Engineer: How does a nanobody grip a largely helical surface that mixes arginines, acids and small hydrophobic groups? This site on a Corynebacterium Asp23/Gls24 family envelope stress response protein poses that problem.

The target sequence: MPATSTPRAAPPLDPVPARRAMALARALLGVDGIAALHPGLFGEVALLYPRGRVPGLRVTPGPAPRLEVHVVVDFSAYRRPLSGLAATVRDVVRESGVDLPVDVVFADGTESPVTRRPPR

The starting nanobody, numbered sequentially: QVQLVESGGGLVQAGGSLRLSCAASGSTFRTLLNGWYRQAPGKQREVVATSLDVGVTNYADSVKGRFTISRDNDKNTVDLQMNNLKPEDTADYYCRALAKLSRTSTAWYWGQGTQVTVSS

Here is the predicted structure of the unmutated complex.
């Protein structure tokens, strides 16, 4: 073990560690205009881990992986161009320490915040 | 309505230490992301350290192992402990936060900066 080794990026066996992905998702859900992270029609959009999953985030396959962030837009809380929301998402991902290019997918929209159960 | 106020900058000899603190003034209910940035004269502003949740942090390679970002719960500040300072660390240091003031009021905030000068 070299005594003078400089810390470097870990090997990319797990480019988004589970704890970082969970914290990132929590931060994104706090952003004005994001009602939810969209899990895909069948739950297929997720980061998968041995002990859980983080819906709405997905790393693309291949030699140049990208992070997809799938968003449900809250139009009751967001009345500005979606390019600004995408820029905020990219900033949050970058600042979280995820070193991947980001694709923001506006997968759905709502006029109401995600907080209430429907009446029965 | 939120102002971030940095403190703890100053002049220090190489090899020394400083602790910067960032306090929010005003009504801040939830901080989604905190960070420290720096800008040396004639250079672009760069990220130094960021924090999402307790224990989820990211550091620039040039400061890893020397700087530590943390929250001081007693003072309600976000601090940057800087050890083994080098002349290359000389810069204006800025606190940044992504903060949620209400359900519809999330924005980035910057402090005014505090100067750190490391003499050789």
């Amino acid at each position: 073990m070299p005594a003078t080794s400089t810390p470097r990026a870990a090997p990319p066996l797990d480019p988004v560690p589970a704890r970082r992905a969970m914290a990132l998702a929590r931060a994104l859900l706090g952003v004005d205009g994001i009602a939810a992270l969209h899990p895909g029609l069948f739950g297929e959009v997720a980061l998968l881990y041995p002990r859980g999953r983080v819906p709405g985030l997905r790393v693309t396959p291949g030699p140049a992986p990208r992070l997809e962030v799938h968003v449900v837009v809250d139009f009751s809380a967001y009345r500005r161009p979606l390019s600004g929301l995408a820029a905020t998402v990219r900033d949050v991902v970058r600042e979280s320490g995820v070193d991947l290019p980001v694709d923001v997918v506006f997968a759905d929209g709502t006029e109401s915040p995600v907080t209430r159960r429907p009446p029965r | 309505q939120v102002q971030l106020v940095e403190s703890g900058g100053g002049l220090v000899q190489a090899g020394g230490s400083l602790r910067l603190s960032c306090a929010a003034s005003g009504s801040t209910f939830r901080t989604l992301l905190n960070g420290w940035y720096r800008q040396a004269p004639g250079k672009q502003r760069e990220v130094v350290a960021t924090s999402l949740d307790v224990g989820v942090t990211n550091y620039a390679d040039s400061v890893k192992g020397r700087f530590t970002i943390s929250r001081d719960n007693d003072k309600n500040t976000v601090d940057l402990q800087m050890n083994n300072l080098k002349p290359e660390d000389t810069a204006d240091y800025y606190c940044r936060a992504l903060a949620k003031l209400s359900r519809t009021s999330t924005a980035w905030y910057w402090g005014q900066g505090t100067q750190v000068t490391v003499s050789s």

Analyst: All structures and binding effects here are computed estimates, untested by experiment.

Engineer: Binder L33 in CDR1 rests against target E95, and K100 in CDR3 hydrogen-bonds to target G30's backbone. Would L33K with K100Y be an upgrade?

Analyst: No, a large predicted downgrade, with no reliable binding geometry. Either replacement could be responsible.

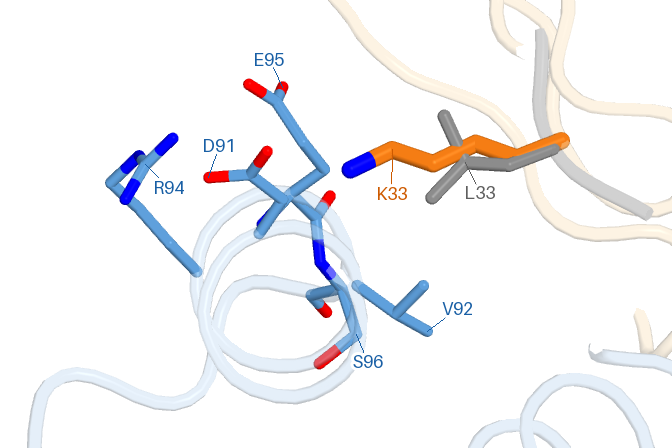
L33K overlaid on the parent pose near E95, with the old side chain gray, the new orange and target residues blue. Here and below, any dashes link polar atoms that lie close in one sampled model; only those that persist from model to model count as bonds in the text.

Engineer: Binder W108 in CDR3 lies against target D91. W108Y: keep or toss?

Analyst: Keep; predicted binding improves. Tyrosine touches target D91, V92 and E95 and hydrogen-bonds to E95, so a smaller ring with a hydroxyl probably suits this acidic patch. Binder framework residue Y37 gains a hydrogen bond to target R94, though binder R96 now sits near that like charge. This becomes the parent sequence.

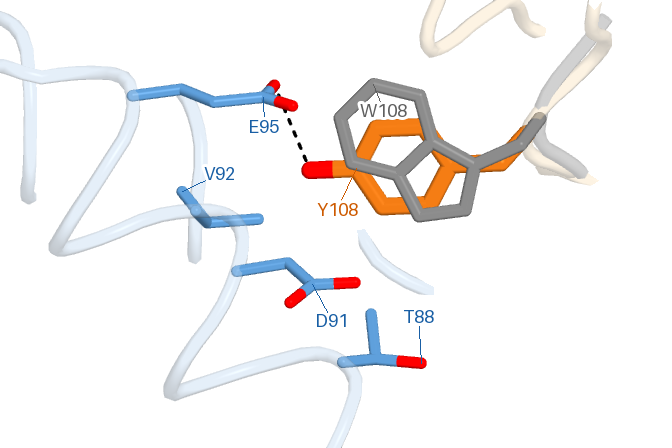
W108Y beside target D91, V92 and E95.

Engineer: Binder L33 now contacts target V92 and E95. Will L33N engage the target more strongly?

Analyst: No, far less strongly in the model. Asparagine hydrogen-bonds to E95 but loses V92, and the binder's Y37 and T57 lose hydrogen bonds to target R94 and R20. A polar contact apparently cannot substitute for leucine's fit.

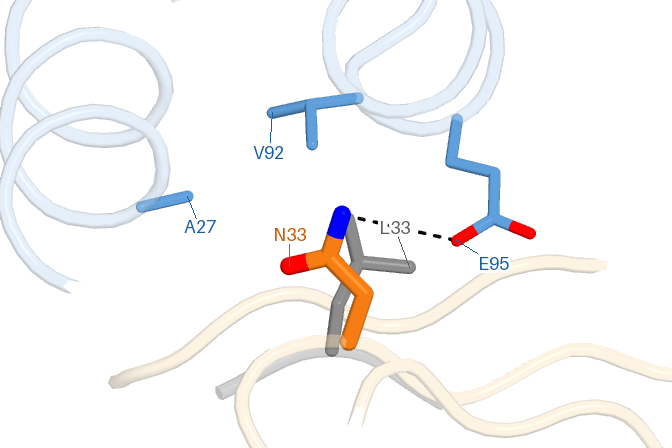
L33N beside target V92 and E95.

Engineer: Binder R96 in CDR3 forms salt bridges with target D91 and E95, close to R94. Is R96E enhancing, neutral or detrimental?

Analyst: Severely detrimental to predicted affinity, leaving no dependable pose. Repulsion from two acids likely outweighs any attraction to R94.

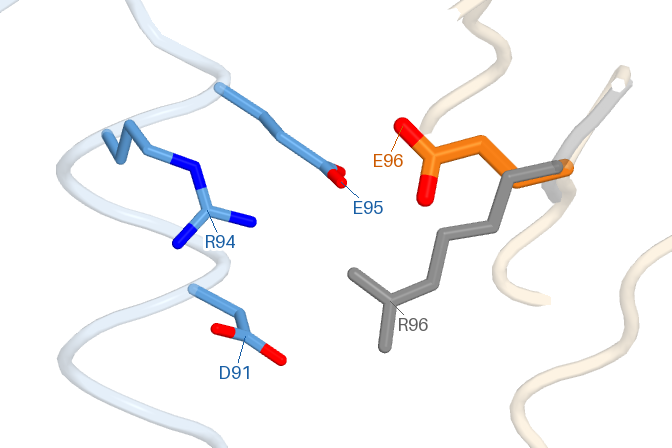
R96E overlaid on the parent pose near target D91, R94 and E95.

Engineer: Binder V54 in CDR2 bonds through its backbone to target R19, while Y108 holds the acidic patch. Would you keep V54A with Y108R?

Analyst: Drop it; modeled binding suffers badly. Alanine retains the backbone bond and arginine pairs with target D91, but the pose shifts. Position 108 loses target V92 and E95, and binder L33 loses V92. Those losses may outweigh the salt bridge, though neither replacement is isolated.

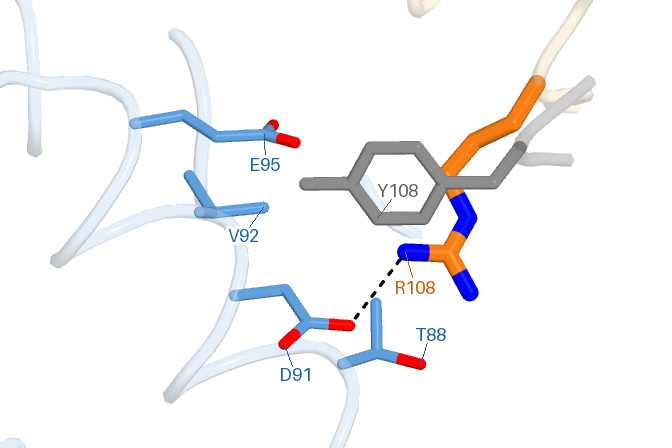
Y108R beside target D91, V92 and E95.

Engineer: Binder V56 in CDR2 nestles against target R19, R20 and A23. Does V56F with Y108R, again giving up tyrosine's E95 bond, improve binding, or is it a liability?

Analyst: It's a major predicted liability, without a credible pose. Phenylalanine might crowd the helix, but the arginine could equally be responsible.

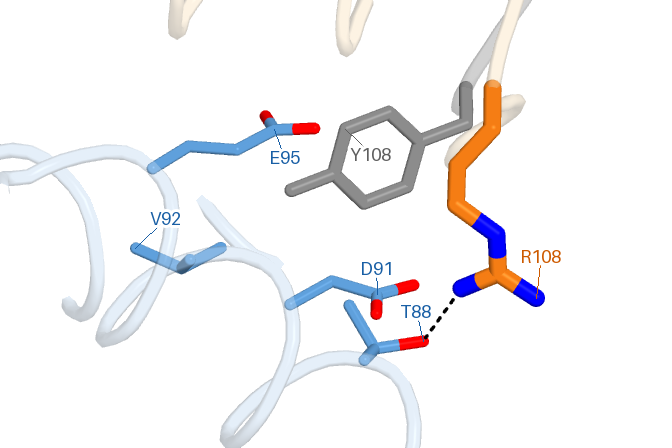
Y108R near target D91 and E95.

Engineer: In CDR2, binder L52 contacts target A23 and S96, and G55 grazes target R19. Suppose someone swapped in L52R and G55D. An upgrade?

Analyst: No, a steep computed downgrade, and the placement becomes uncertain. Arginine may fit poorly against those small residues, or the loop may need glycine's flexibility.

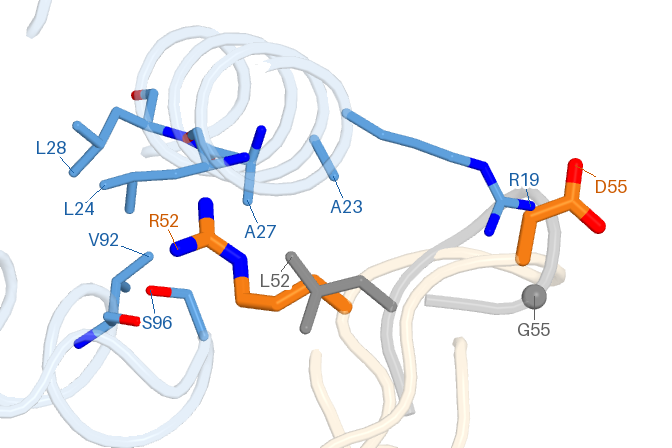
L52R and G55D overlaid on the parent pose near target R19, A23 and S96.

Engineer: L33K alone, replacing the leucine against target V92 and E95: keep or toss?

Analyst: Toss; predicted binding worsens sharply, with no trustworthy pose. Lysine is enough to do the damage despite the nearby glutamate, suggesting that this spot needs nonpolar packing.

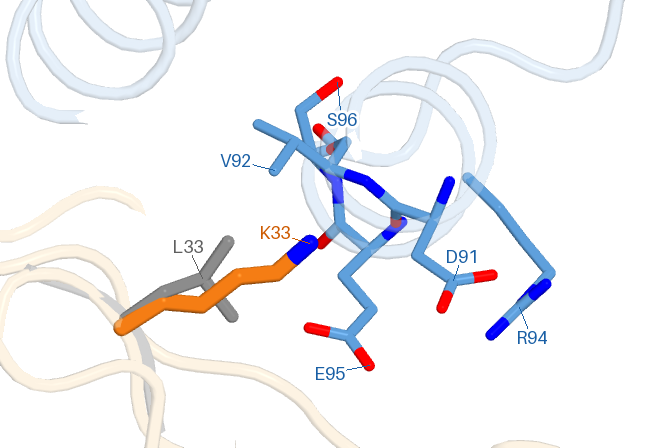
L33K overlaid on the parent pose near target V92 and E95.

Engineer: Binder L32 in CDR1 leans on target G30. Will L32F give a stronger grip?

Analyst: No, a much weaker one is expected, with no convincing arrangement. A rigid ring may be too bulky so close to the target's backbone.

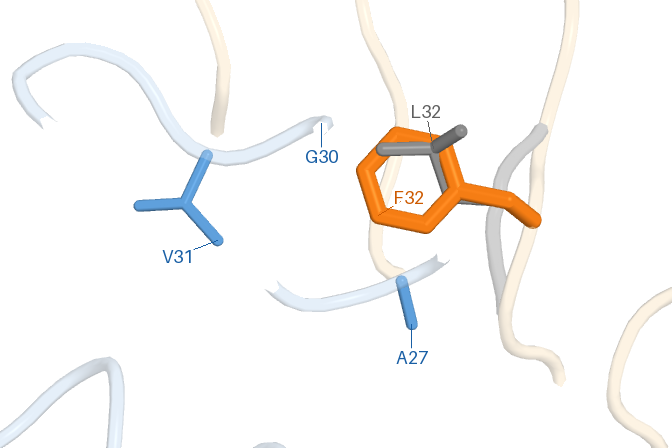
L32F near target A27, G30 and V31.

Engineer: Binder T50 in CDR2 touches target E95 and hydrogen-bonds to its backbone, while G55 brushes target R19. Classify T50N with G55S.

Analyst: Strongly detrimental by prediction; the complex has no reliable geometry. Asparagine may not reproduce threonine's short-reach bond, though losing glycine could also matter.

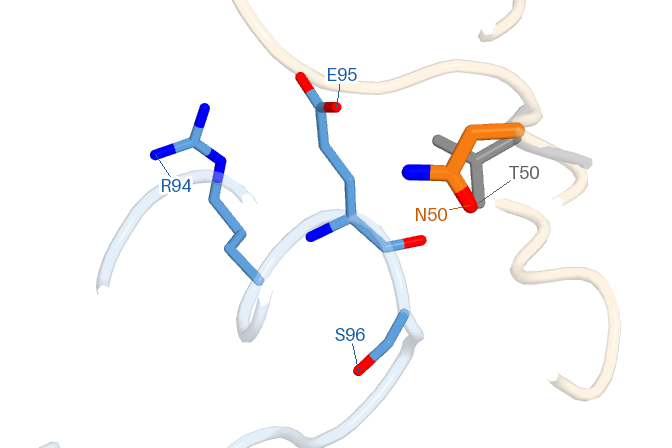
T50N overlaid on the parent pose near target E95 and S96.

Engineer: Binder V56 contacts target R19, R20 and A23, and R96 bridges target D91 and E95. Would you keep V56Y with R96F?

Analyst: Drop it; computed binding falls steeply, and no clear pose emerges. Phenylalanine cannot form those salt bridges, which fits the R96E result, but tyrosine's share is unknown.

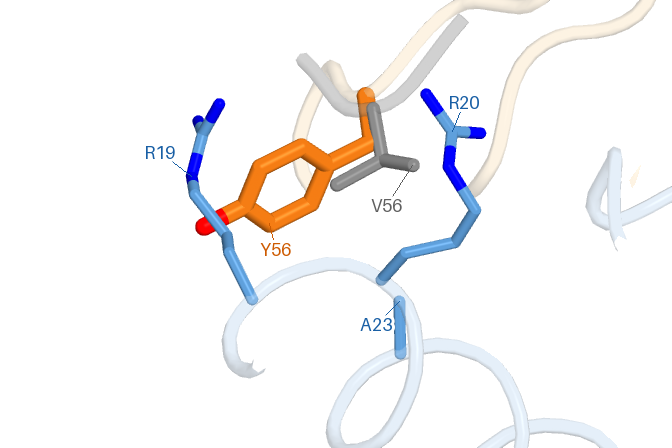
V56Y overlaid on the parent pose near target R19, R20 and A23.

Engineer: Binder V54 has its backbone bond to target R19, while A99 in CDR3 makes no lasting contact. Does V54G with A99I help or hurt?

Analyst: It improves predicted binding, and both enter the parent sequence. Glycine keeps the R19 bond, isoleucine makes no lasting contact, and binder Y108 loses its packing against target V92. The contacts don't explain the gain; loop shape might.

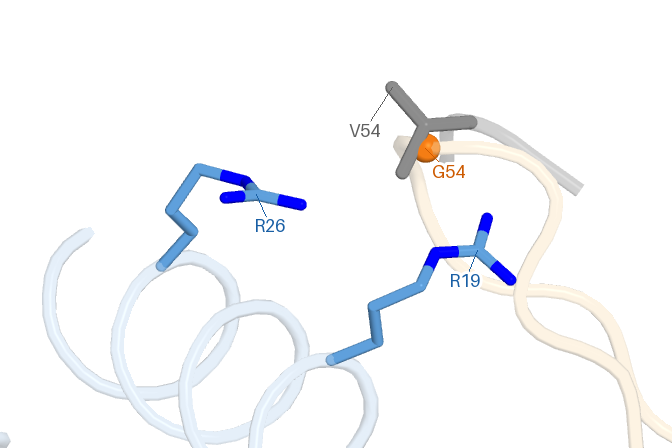
V54G beside target R19 and R26.

Engineer: Binder G55 skims target R19, while T106 in CDR3 touches target V31 and D32 and hydrogen-bonds with D32. Would G55D with T106Y be an upgrade?

Analyst: No, a large modeled downgrade, lacking a dependable pose. Tyrosine could disrupt threonine's close bonding, but G55D also featured in an earlier candidate that lost ground.

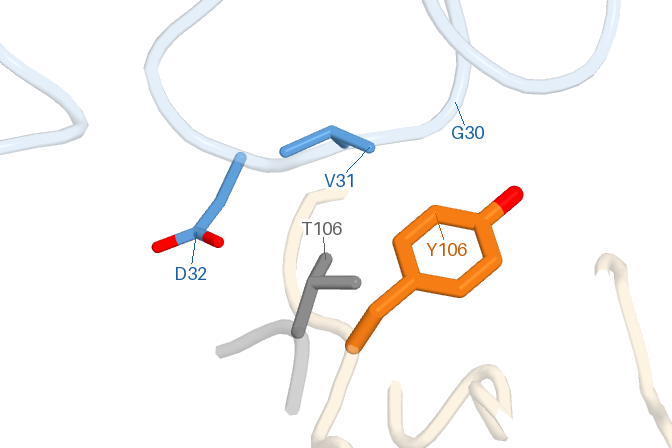
T106Y overlaid on the parent pose near target G30, V31 and D32.

Engineer: Neither binder T28 in CDR1 nor L101 in CDR3 consistently touches the target. T28I with L101P: keep or toss?

Analyst: Keep; predicted binding improves, and the parent sequence takes both. Neither new residue makes consistent contact either. Proline might stiffen CDR3, but the cause remains unresolved.

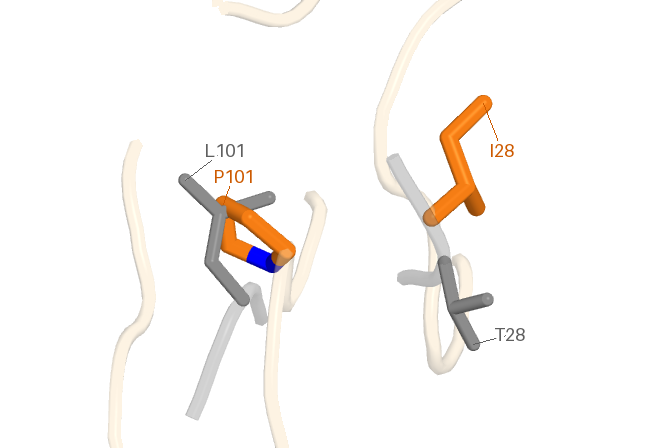
T28I and L101P, with no target residue close enough to draw.

Engineer: Binder L33 sits against target V92 and E95. T106 touches target V31 and D32 and bonds to the G30 and D32 backbones. Will L33F with T106R bind more strongly?

Analyst: No, far less strongly by prediction, with the placement uncertain. Both side chains grow, so either could overfill a close contact.

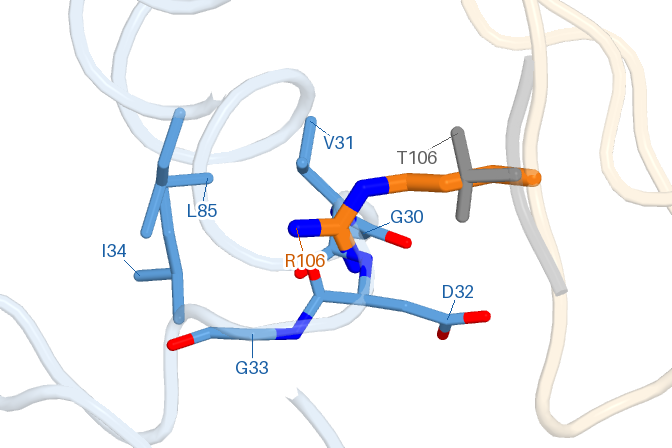
T106R overlaid on the parent pose near target G30, V31 and D32.

Engineer: Binder T50 bonds to target E95's backbone, and G54's backbone bonds to target R19. How would you classify T50I with G54R?

Analyst: Heavily detrimental to expected affinity, with no credible pose. Isoleucine lacks threonine's hydroxyl, and arginine brings positive charge near R19. Either could explain it.

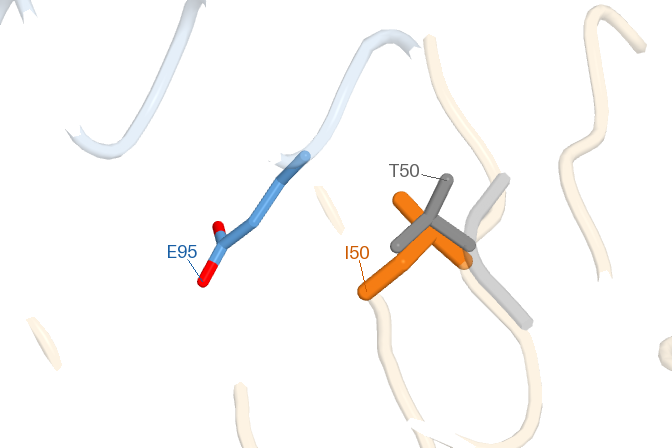
T50I beside target E95.

Engineer: Which candidate comes out best overall?

Analyst: The one carrying T28I, V54G, A99I, L101P and W108Y. Its predicted binding far exceeds the start's, and its interface is modeled with confidence.

Its sequence: QVQLVESGGGLVQAGGSLRLSCAASGSIFRTLLNGWYRQAPGKQREVVATSLDGGVTNYADSVKGRFTISRDNDKNTVDLQMNNLKPEDTADYYCRALIKPSRTSTAYYWGQGTQVTVSS

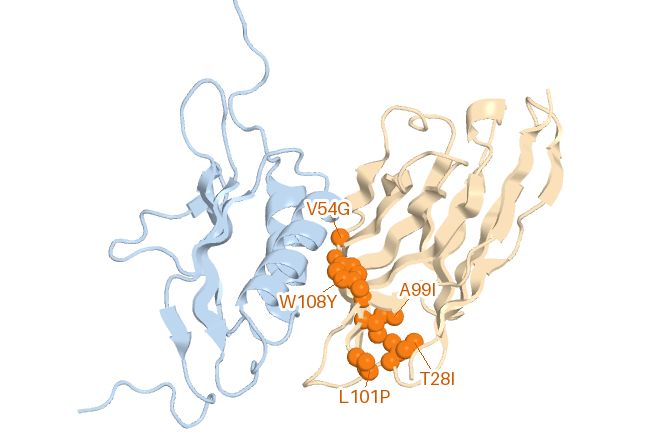
The final complex, with the target pale blue, the binder pale orange and changed side chains as orange spheres.

Engineer: What does this target want from a binder?

Analyst: The predictions favor surrounding target E95 with binder L33 for packing, R96 for positive charge, and Y37, T50 and Y108 for hydrogen bonds. Along the target's R19 to A23 stretch, they favor aliphatic L52 and V56, with backbone bonds from G54 and T57. At target G30 to D32, they favor L32's packing and T106's compact hydroxyl side chain, alongside K100's hydrogen bond.

They argue most clearly against lysine or asparagine at binder position 33, an acid at 96 and phenylalanine at 32. Replacing G55 or enlarging residues 50, 56 or 106 also looks unfavorable, though only paired replacements support that.